The target is a LysR family transcriptional regulator from Citrobacter.

Target sequence: MNISINNILVFAAVMNTGGIVSASYYMNCSPSAVSLSLKKFCTCFPEKLFSREGRCLIPTEEAQLLYNDISPAIRNLLYAMTSSTDISSTAVEQIS

Starting nanobody binder, numbered sequentially along its chain: QVQLQESGGGLVQAGGSLRLSCAASGTTLSYNNNGWYRQAPGKEREFVAAIFLNGNTNYADSVKGRFTISRDNAKNTVYLQMNSLKPEDTAVYYCAVLLITIDGGPAPAYWGQGTQVTVSS

Folding the sequences together gives this model.
Amino acid sequence: MNISINNILVFAAVMNTGGIVSASYYMNCSPSAVSLSLKKFCTCFPEKLFSREGRCLIPTEEAQLLYNDISPAIRNLLYAMTSSTDISSTAVEQIS
Amino acid sequence: QVQLQESGGGLVQAGGSLRLSCAASGTTLSYNNNGWYRQAPGKEREFVAAIFLNGNTNYADSVKGRFTISRDNAKNTVYLQMNSLKPEDTAVYYCAVLLITIDGGPAPAYWGQGTQVTVSS
Repeated sequence: MNISINNILVFAAVMNTGGIVSASYYMNCSPSAVSLSLKKFCTCFPEKLFSREGRCLIPTEEAQLLYNDISPAIRNLLYAMTSSTDISSTAVEQIS
Repeated sequence: QVQLQESGGGLVQAGGSLRLSCAASGTTLSYNNNGWYRQAPGKEREFVAAIFLNGNTNYADSVKGRFTISRDNAKNTVYLQMNSLKPEDTAVYYCAVLLITIDGGPAPAYWGQGTQVTVSS
């Protein structure tokens, strides 16, 4: 299994902010980088996490349950690191 | 199928308060970002408030400090507490599920039927 922390953070940010462009602002990276990281994250799971309809990504129930399971852990991890990193507490609230 | 039903609208004097409710069936609201929108006569439907999966909220500038969005996951219901109401808040209020977009922010879908809020001076 080759899941990076960045791929997990991108997934959470997309789910919580409601968009790839929105997530890219809080992740401080390009929308294409967000899209690539999300694709990498999704390849780690046998079930489909998103379907695409036009300009929208429709999260599956599996994606929604996965987000709810991991979000508290991500939030706790990022808050523990805020005094030592460039990540502000406001950014943590927005992406997790 | 996803169905949303708003309630709690009505006539209220300026400065008064109302609480709107949006009950959902066919979906679990805590699995989605959710929003409230409003449409005044002759105007486009406009954003009012959103609540995200992690509980964070966002508001239109015109309602900040007066309106509060919240969610009760046990009741599968989203609320909009509206305080210090003004005649300009008069509109039909709609709740929506907020879908993820590729080229923007969240996009509203699965609209409810709406509930009328009328604020008299």

Every structure and binding outcome here is a computed prediction, not a measurement.

Could F52I and L53A in CDR2 give the binder a tighter predicted hold? F52 rests against target N16, while L53 touches target M15 and Y67 and hydrogen-bonds through its backbone to N16. No, the modelled hold is looser, and the starting design remains the running best. No reliable pose emerges, though the smaller side chains may cover this helical surface less well.

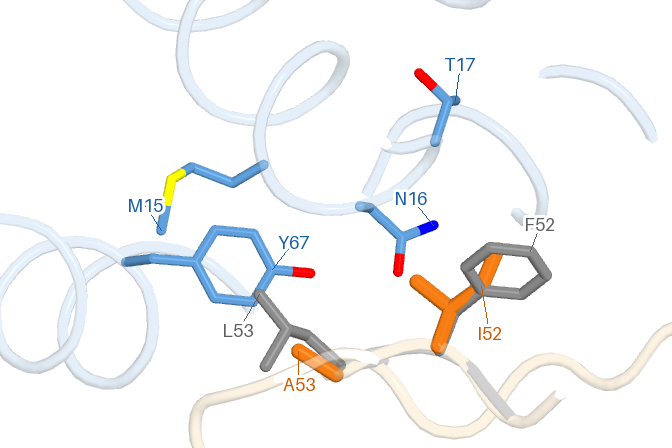
F52I and L53A are overlaid on the earlier pose, with old side chains gray, new ones orange, and target M15, N16, T17 and Y67 blue. Throughout, dashed lines are the polar contacts of just the one model drawn; a bond that most other predictions lack is treated as absent in the text.

Does the variant with Y31W and I100P show enhanced predicted affinity over the running best? In CDR1, Y31 lies against target Q64, L65 and N68. In CDR3, I100 touches target V14, M15, G18, L57 and P59, and shares a backbone hydrogen bond with L57. Yes, predicted affinity is enhanced, and both changes carry forward.

W31 keeps target Q64 and L65, and P100 keeps target G18, P59 and the bond to L57. Among other shifts, binder N33 gains a hydrogen bond to the target's N16 backbone, while binder L99 loses its packing. Contacts alone do not explain the gain; proline may help by stiffening the loop.

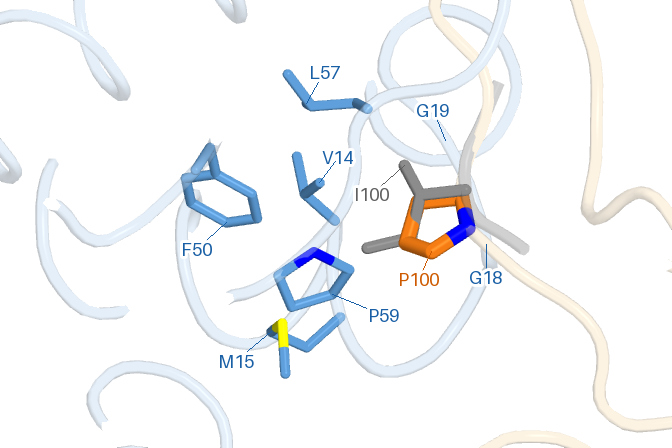
I100P is shown among target V14, M15, G18, L57 and P59.

What happens to predicted affinity when F52L and P100A enter the binder? F52 now only grazes target N16 and T17, while P100 sits against target G18 and P59. Predicted affinity falls sharply. The variant cannot be placed with confidence, and the loss of proline's rigidity or of the aromatic ring could be responsible.

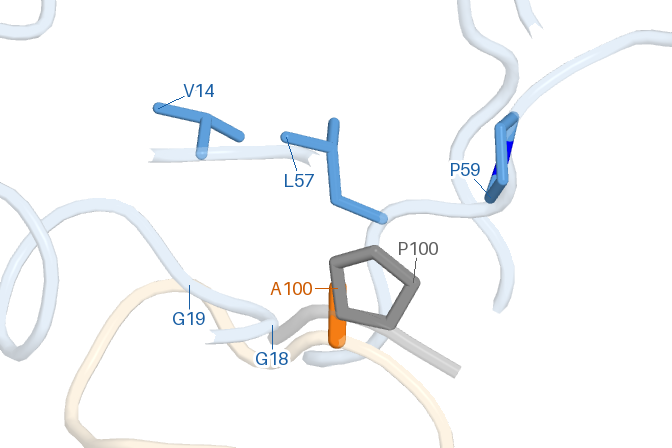
P100A appears beside target G18, L57 and P59.

Could L99I and I102V tighten the modelled hold? L99 only brushes target G18, I58 and P59, while I102 touches target R52 and pairs backbones with R55. Yes, the predicted hold is far tighter, and both changes join the running best.

I99 packs against target C56 and I58. V102 keeps its predecessor's contacts and adds packing against target I20 and R55, although binder N54 loses a hydrogen bond to target N16. Both side chains stay hydrophobic, so the gain probably reflects a better fit of shapes along the target's strand.

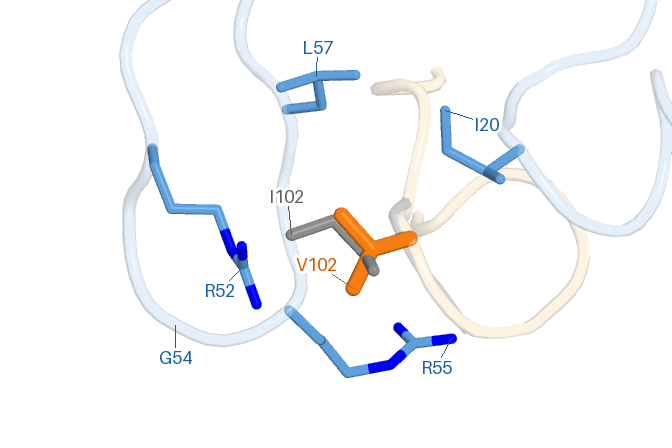
I102V is shown with target I20, R52, R55 and L57.

Does the variant with P100D and T101M improve on the running best in predicted affinity? P100 contacts target G18, L57 and P59; T101 touches target R55 and makes backbone hydrogen bonds with G18 and I20. No, computed affinity is greatly diminished, with no dependable pose. A charge may be unwelcome in this largely nonpolar spot, and methionine lacks the branching that may keep the backbone extended.

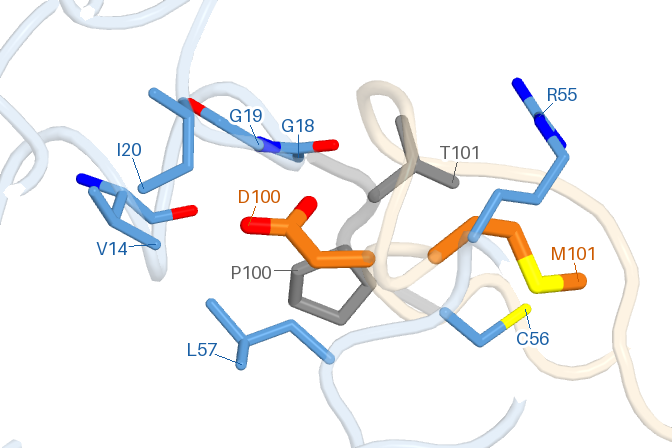
P100D and T101M are overlaid on the earlier pose near target G18, I20, R55 and L57.

How does predicted affinity respond to W31H and G104E? W31 lies against target E61, Q64 and L65, and G104 skims target G18, G19, V21 and S22. Predicted affinity rises, and this variant becomes the running best.

H31 touches target Q64 and hydrogen-bonds to N68, while E104 packs against target V21 and bonds through its backbone to S22. Binder D103 gains backbone bonds with target I20 and V21, and binder V102 trades target R52 for L57. A small polar ring may suit the helix's amide side chains, and replacing glycine may steady the loop, but neither change is tested alone.

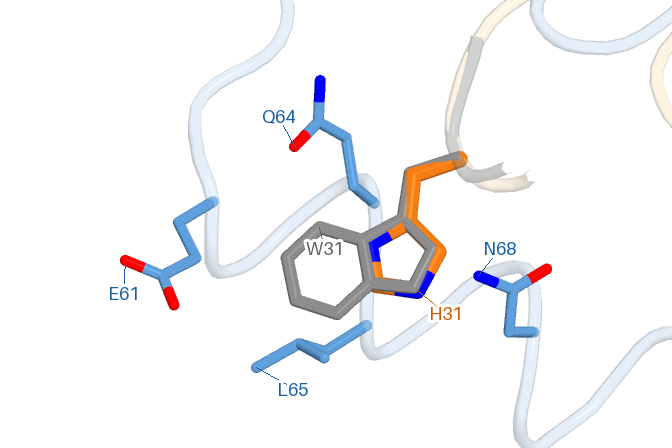
W31H is shown against target E61, Q64, L65 and N68.

Could L53R and A107H strengthen the predicted hold? L53 sits against target M15 and Y67 and bonds to N16, while A107 scarcely reaches target C56. No, the modelled hold is far looser. R53 keeps the packing and bonds to the target's M15 backbone, and H107 meets target C56. However, the backbones of binder residues 53 and 54 both lose their bonds to target N16, which may outweigh the additions.

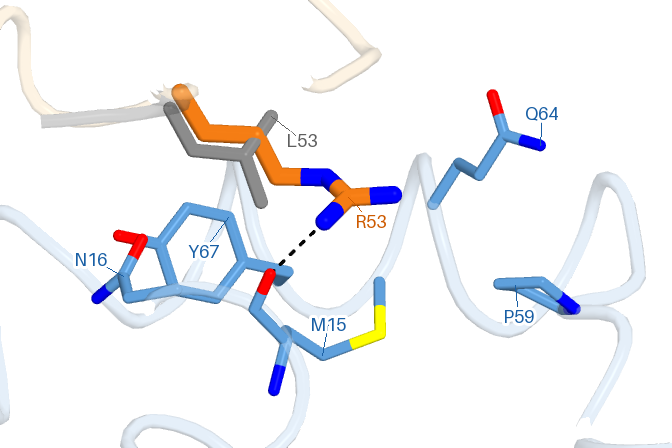
L53R appears with target M15, N16 and Y67.

Does the variant with L53F and N56D have higher computed affinity than the running best? L53 contacts target M15, N16 and Y67, and N56 hydrogen-bonds to the backbone of target E93. No, computed affinity is much lower, and the pose is uncertain. Phenylalanine may be too bulky, or aspartate may be repelled by the target's acidic E93.

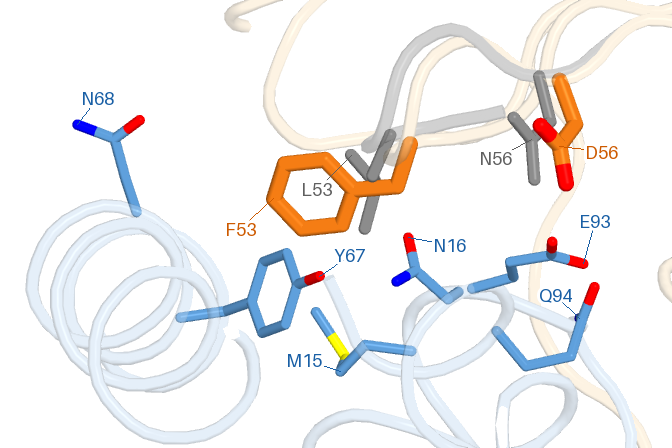
L53F and N56D are shown near target M15, N16, Y67 and E93.

What becomes of predicted affinity with T101G and D103S? T101 pairs backbones with target G18 and I20; D103 does so with target I20 and V21 and forms a salt bridge to R55. Predicted affinity drops steeply, leaving no trustworthy pose. Serine cannot supply the salt bridge, and glycine may make the paired backbone too flexible.

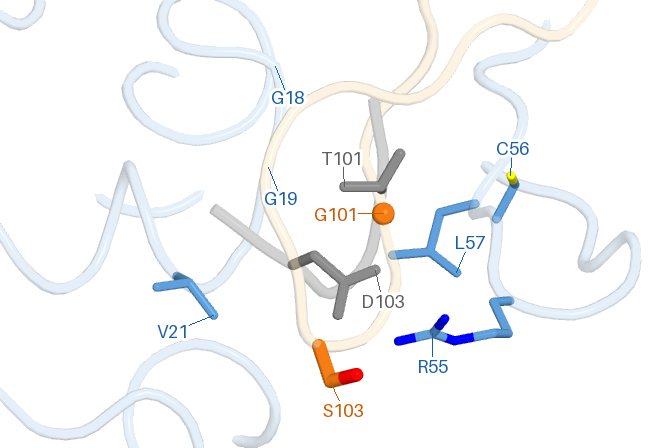
T101G and D103S are drawn with target G18, V21 and R55.

Could L53F with I99L give a firmer predicted hold? L53 leans on target M15 and Y67, and I99 on target C56, I58 and P59. No, the expected hold is much weaker, and the model settles on no clear placement. The variant undoes part of an earlier favorable pair and enlarges binder residue 53, so either change could be costly.

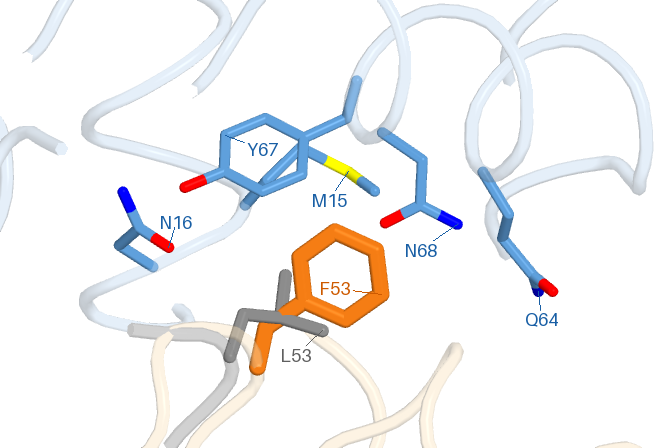
L53F is shown beside target M15, N16, Q64 and Y67.

Does pairing L53F with V102I enhance predicted affinity? L53 touches target M15 and Y67 and bonds to N16, while V102 nestles against target I20, R55 and L57. No, predicted affinity is greatly diminished. F53 additionally reaches target Q64, and I102 target R52, but binder residue 53 loses its bond to target N16, and binder H31 its bond to target N68. Extra packing seems a poor exchange for those hydrogen bonds.

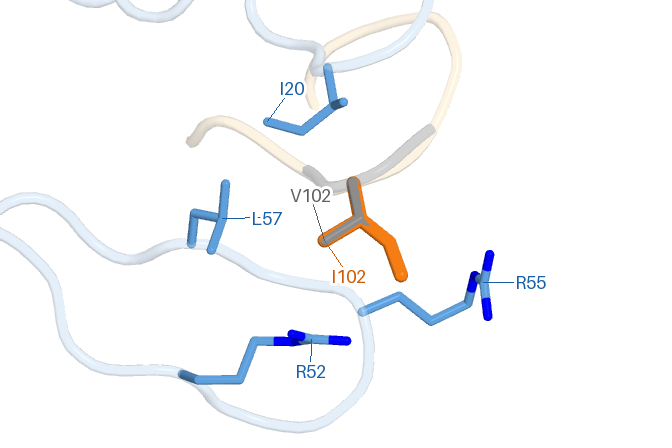
V102I appears among target I20, R52, R55 and L57.

What happens to modelled affinity when N54L and G105R are introduced? N54 hydrogen-bonds with target N16, E93 and S96, while G105 lightly touches target T17, G18, G19 and S22. Modelled affinity falls a long way, with no reliable pose. Leucine's side chain cannot form hydrogen bonds, and arginine may not fit where glycine does.

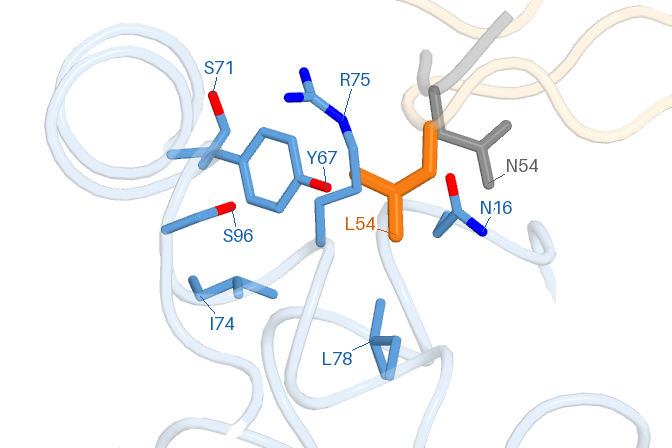
N54L is shown near target N16, Y67, R75 and S96.

Could G105S and P106S tighten the computed hold? G105 skirts the target around G18, and P106 rests on that same residue. No, the predicted hold is far looser. The new contacts cannot be assigned, but glycine and proline may together shape a turn that serines reproduce poorly.

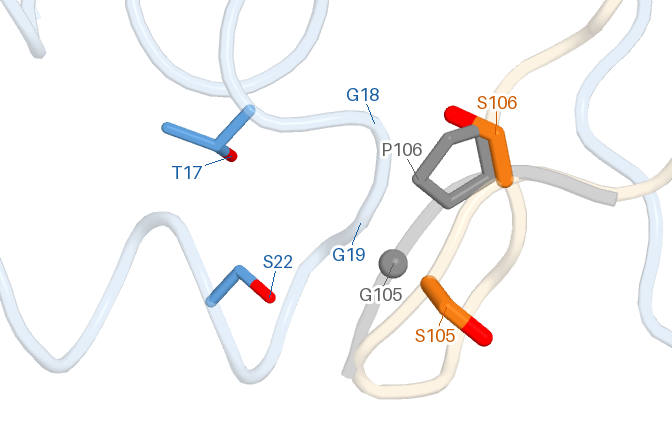
G105S and P106S are drawn with target T17, G18, G19 and S22.

Does the variant with N33P and N54Y surpass the running best in predicted affinity? N33 hydrogen-bonds to the target backbone at M15 and N16, as N54 does at E93 and S96. No, predicted affinity is much reduced, and the placement is unresolved. Both changes remove amide side chains, probably sacrificing those bonds.

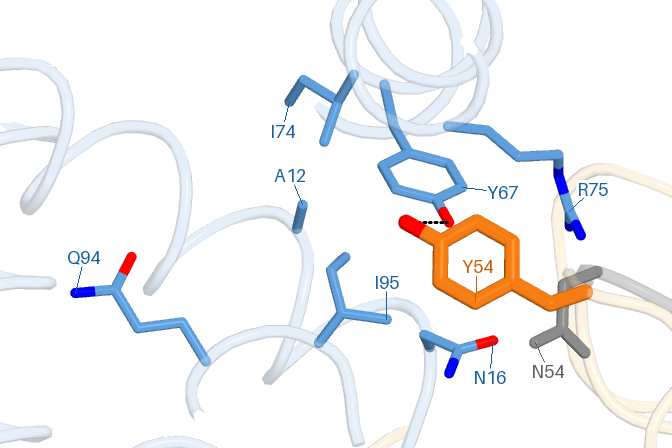
N54Y appears near target N16, Y67, R75 and Q94.

How does computed affinity change with F52W and T101S? F52 covers target N16, while T101 touches target C56 and pairs backbones with G18 and I20. Computed affinity falls heavily, with no convincing pose. Although both changes look conservative, tryptophan may crowd the site, or threonine's methyl group may be needed for packing and loop shape.

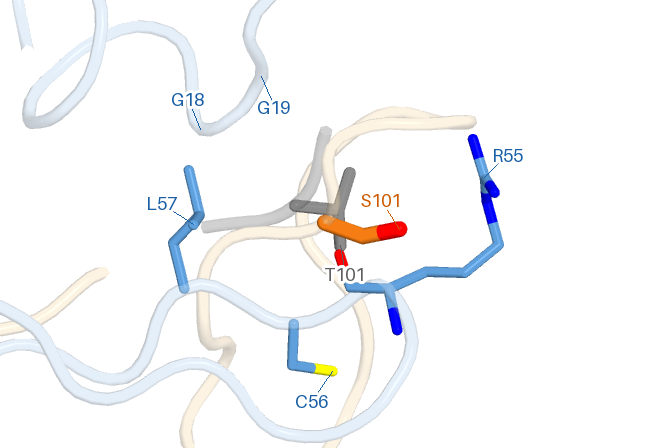
T101S is overlaid on the earlier pose beside target G18, R55 and C56.

Could F52G and D103M improve the predicted hold? F52 lies against target N16, and D103 makes the salt bridge with target R55. No, the modelled hold is far weaker, and the binder's position is uncertain. The missing ring, the missing negative charge, or both may be to blame.

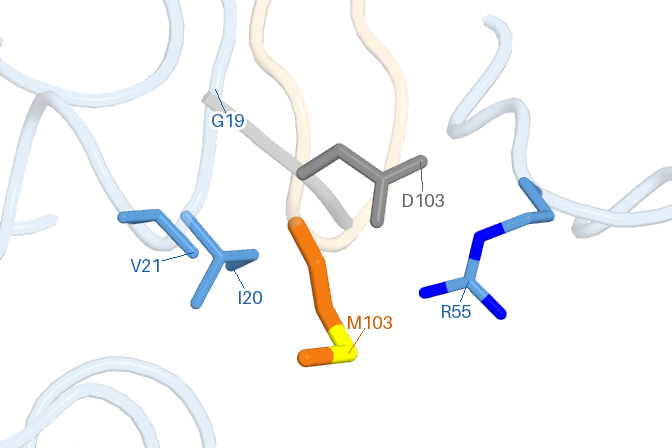
D103M is overlaid on the earlier pose near target I20, V21 and R55.

Does the variant with P100A and E104N show enhanced modelled affinity? P100 packs against target G18 and P59, while E104 touches target V21 and bonds to S22. No, modelled affinity is sharply diminished, without a dependable pose. Each variant replacing binder P100 fares badly, which fits a role in shaping the loop, although each carries another change too.

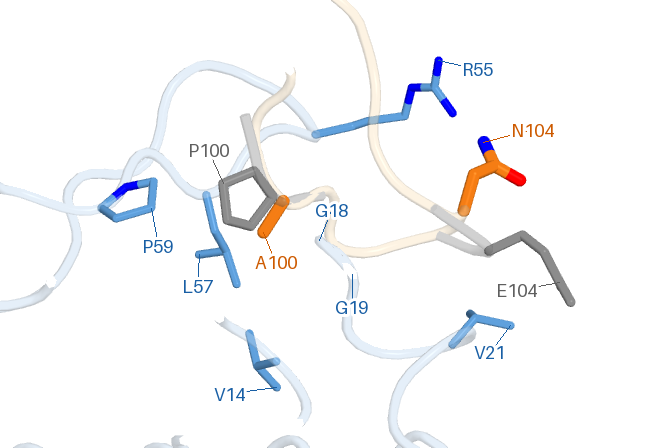
P100A and E104N are shown with target G18, V21, L57 and P59.

What do L53Y and N54D do to predicted affinity? L53 touches target M15 and Y67, N54 bonds to target E93 and S96, and both bond to target N16. Predicted affinity drops greatly, and no pose is well supported. Tyrosine may fit poorly, and aspartate lacks the amide that can donate hydrogen bonds to the target's backbone.

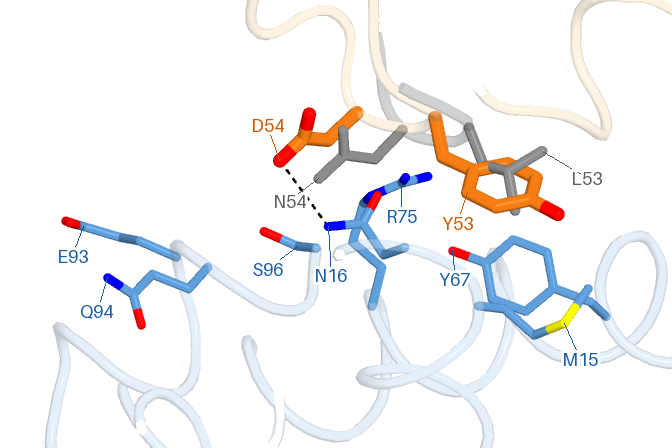
L53Y and N54D appear among target M15, N16, Y67, E93 and S96.

Could L53N and N56R give a tighter modelled hold? L53 contacts target M15, N16 and Y67, and N56 bonds to the backbone of target E93. No, the predicted hold is much looser. N53 touches target Y67 and bonds to the M15 backbone, but gives up packing against M15 and the bond to N16. R56 leans on target Q94 instead of bonding to E93. The new contacts apparently fail to make up for the old ones.

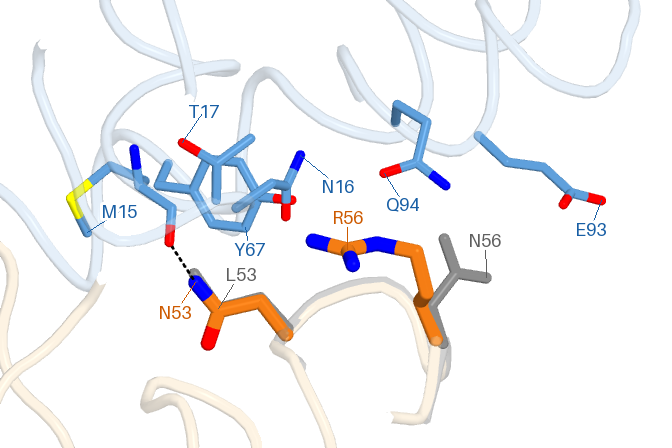
L53N and N56R are drawn with target M15, N16, Y67, E93 and Q94.

The best design overall carries Y31H, L99I, I100P, I102V and G104E. Its interface is modelled with confidence, and it is predicted to bind far better than the start.

Its sequence is: QVQLQESGGGLVQAGGSLRLSCAASGTTLSHNNNGWYRQAPGKEREFVAAIFLNGNTNYADSVKGRFTISRDNAKNTVYLQMNSLKPEDTAVYYCAVLIPTVDEGPAPAYWGQGTQVTVSS

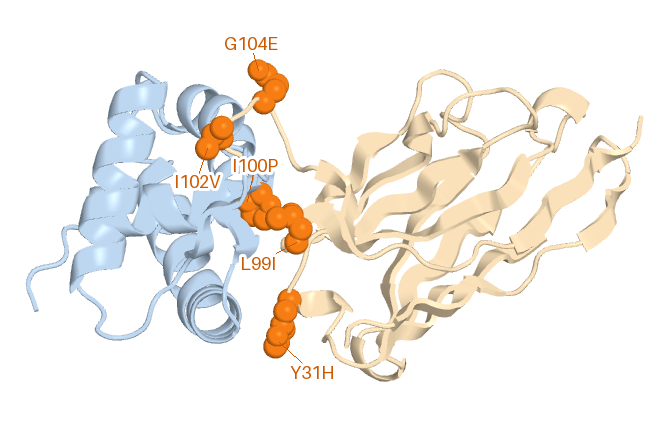
The whole final complex shows the target in pale blue and the binder in pale orange, with side chains that differ from the start as orange spheres.

For this target, the predictions favor a CDR3 whose backbone, from residue 100 to 104, hydrogen-bonds to target G18, I20, V21, S22, R55 and L57. The preferred binder side chains are branched hydrophobic ones at I99 and V102, prolines at 100 and 106, threonine at 101, an acidic D103 facing target R55, and E104 against target V21.

Along the target's helices, the predictions favor polar binder residues: H31 for target N68, N32 for target Q64, and N33, N54 and N56 for the target's backbone. Beside them, the binder's aromatic F52 covers target N16, and its medium-sized hydrophobic L53 fits target M15 and Y67.

Because the changes come in pairs, these individual preferences remain inferences. The predictions argue against aromatic, charged, polar or tiny replacements for binder L53, against replacing the binder's F52, interface asparagines, CDR3 prolines or D103, and against adding bulk at the expense of existing hydrogen bonds.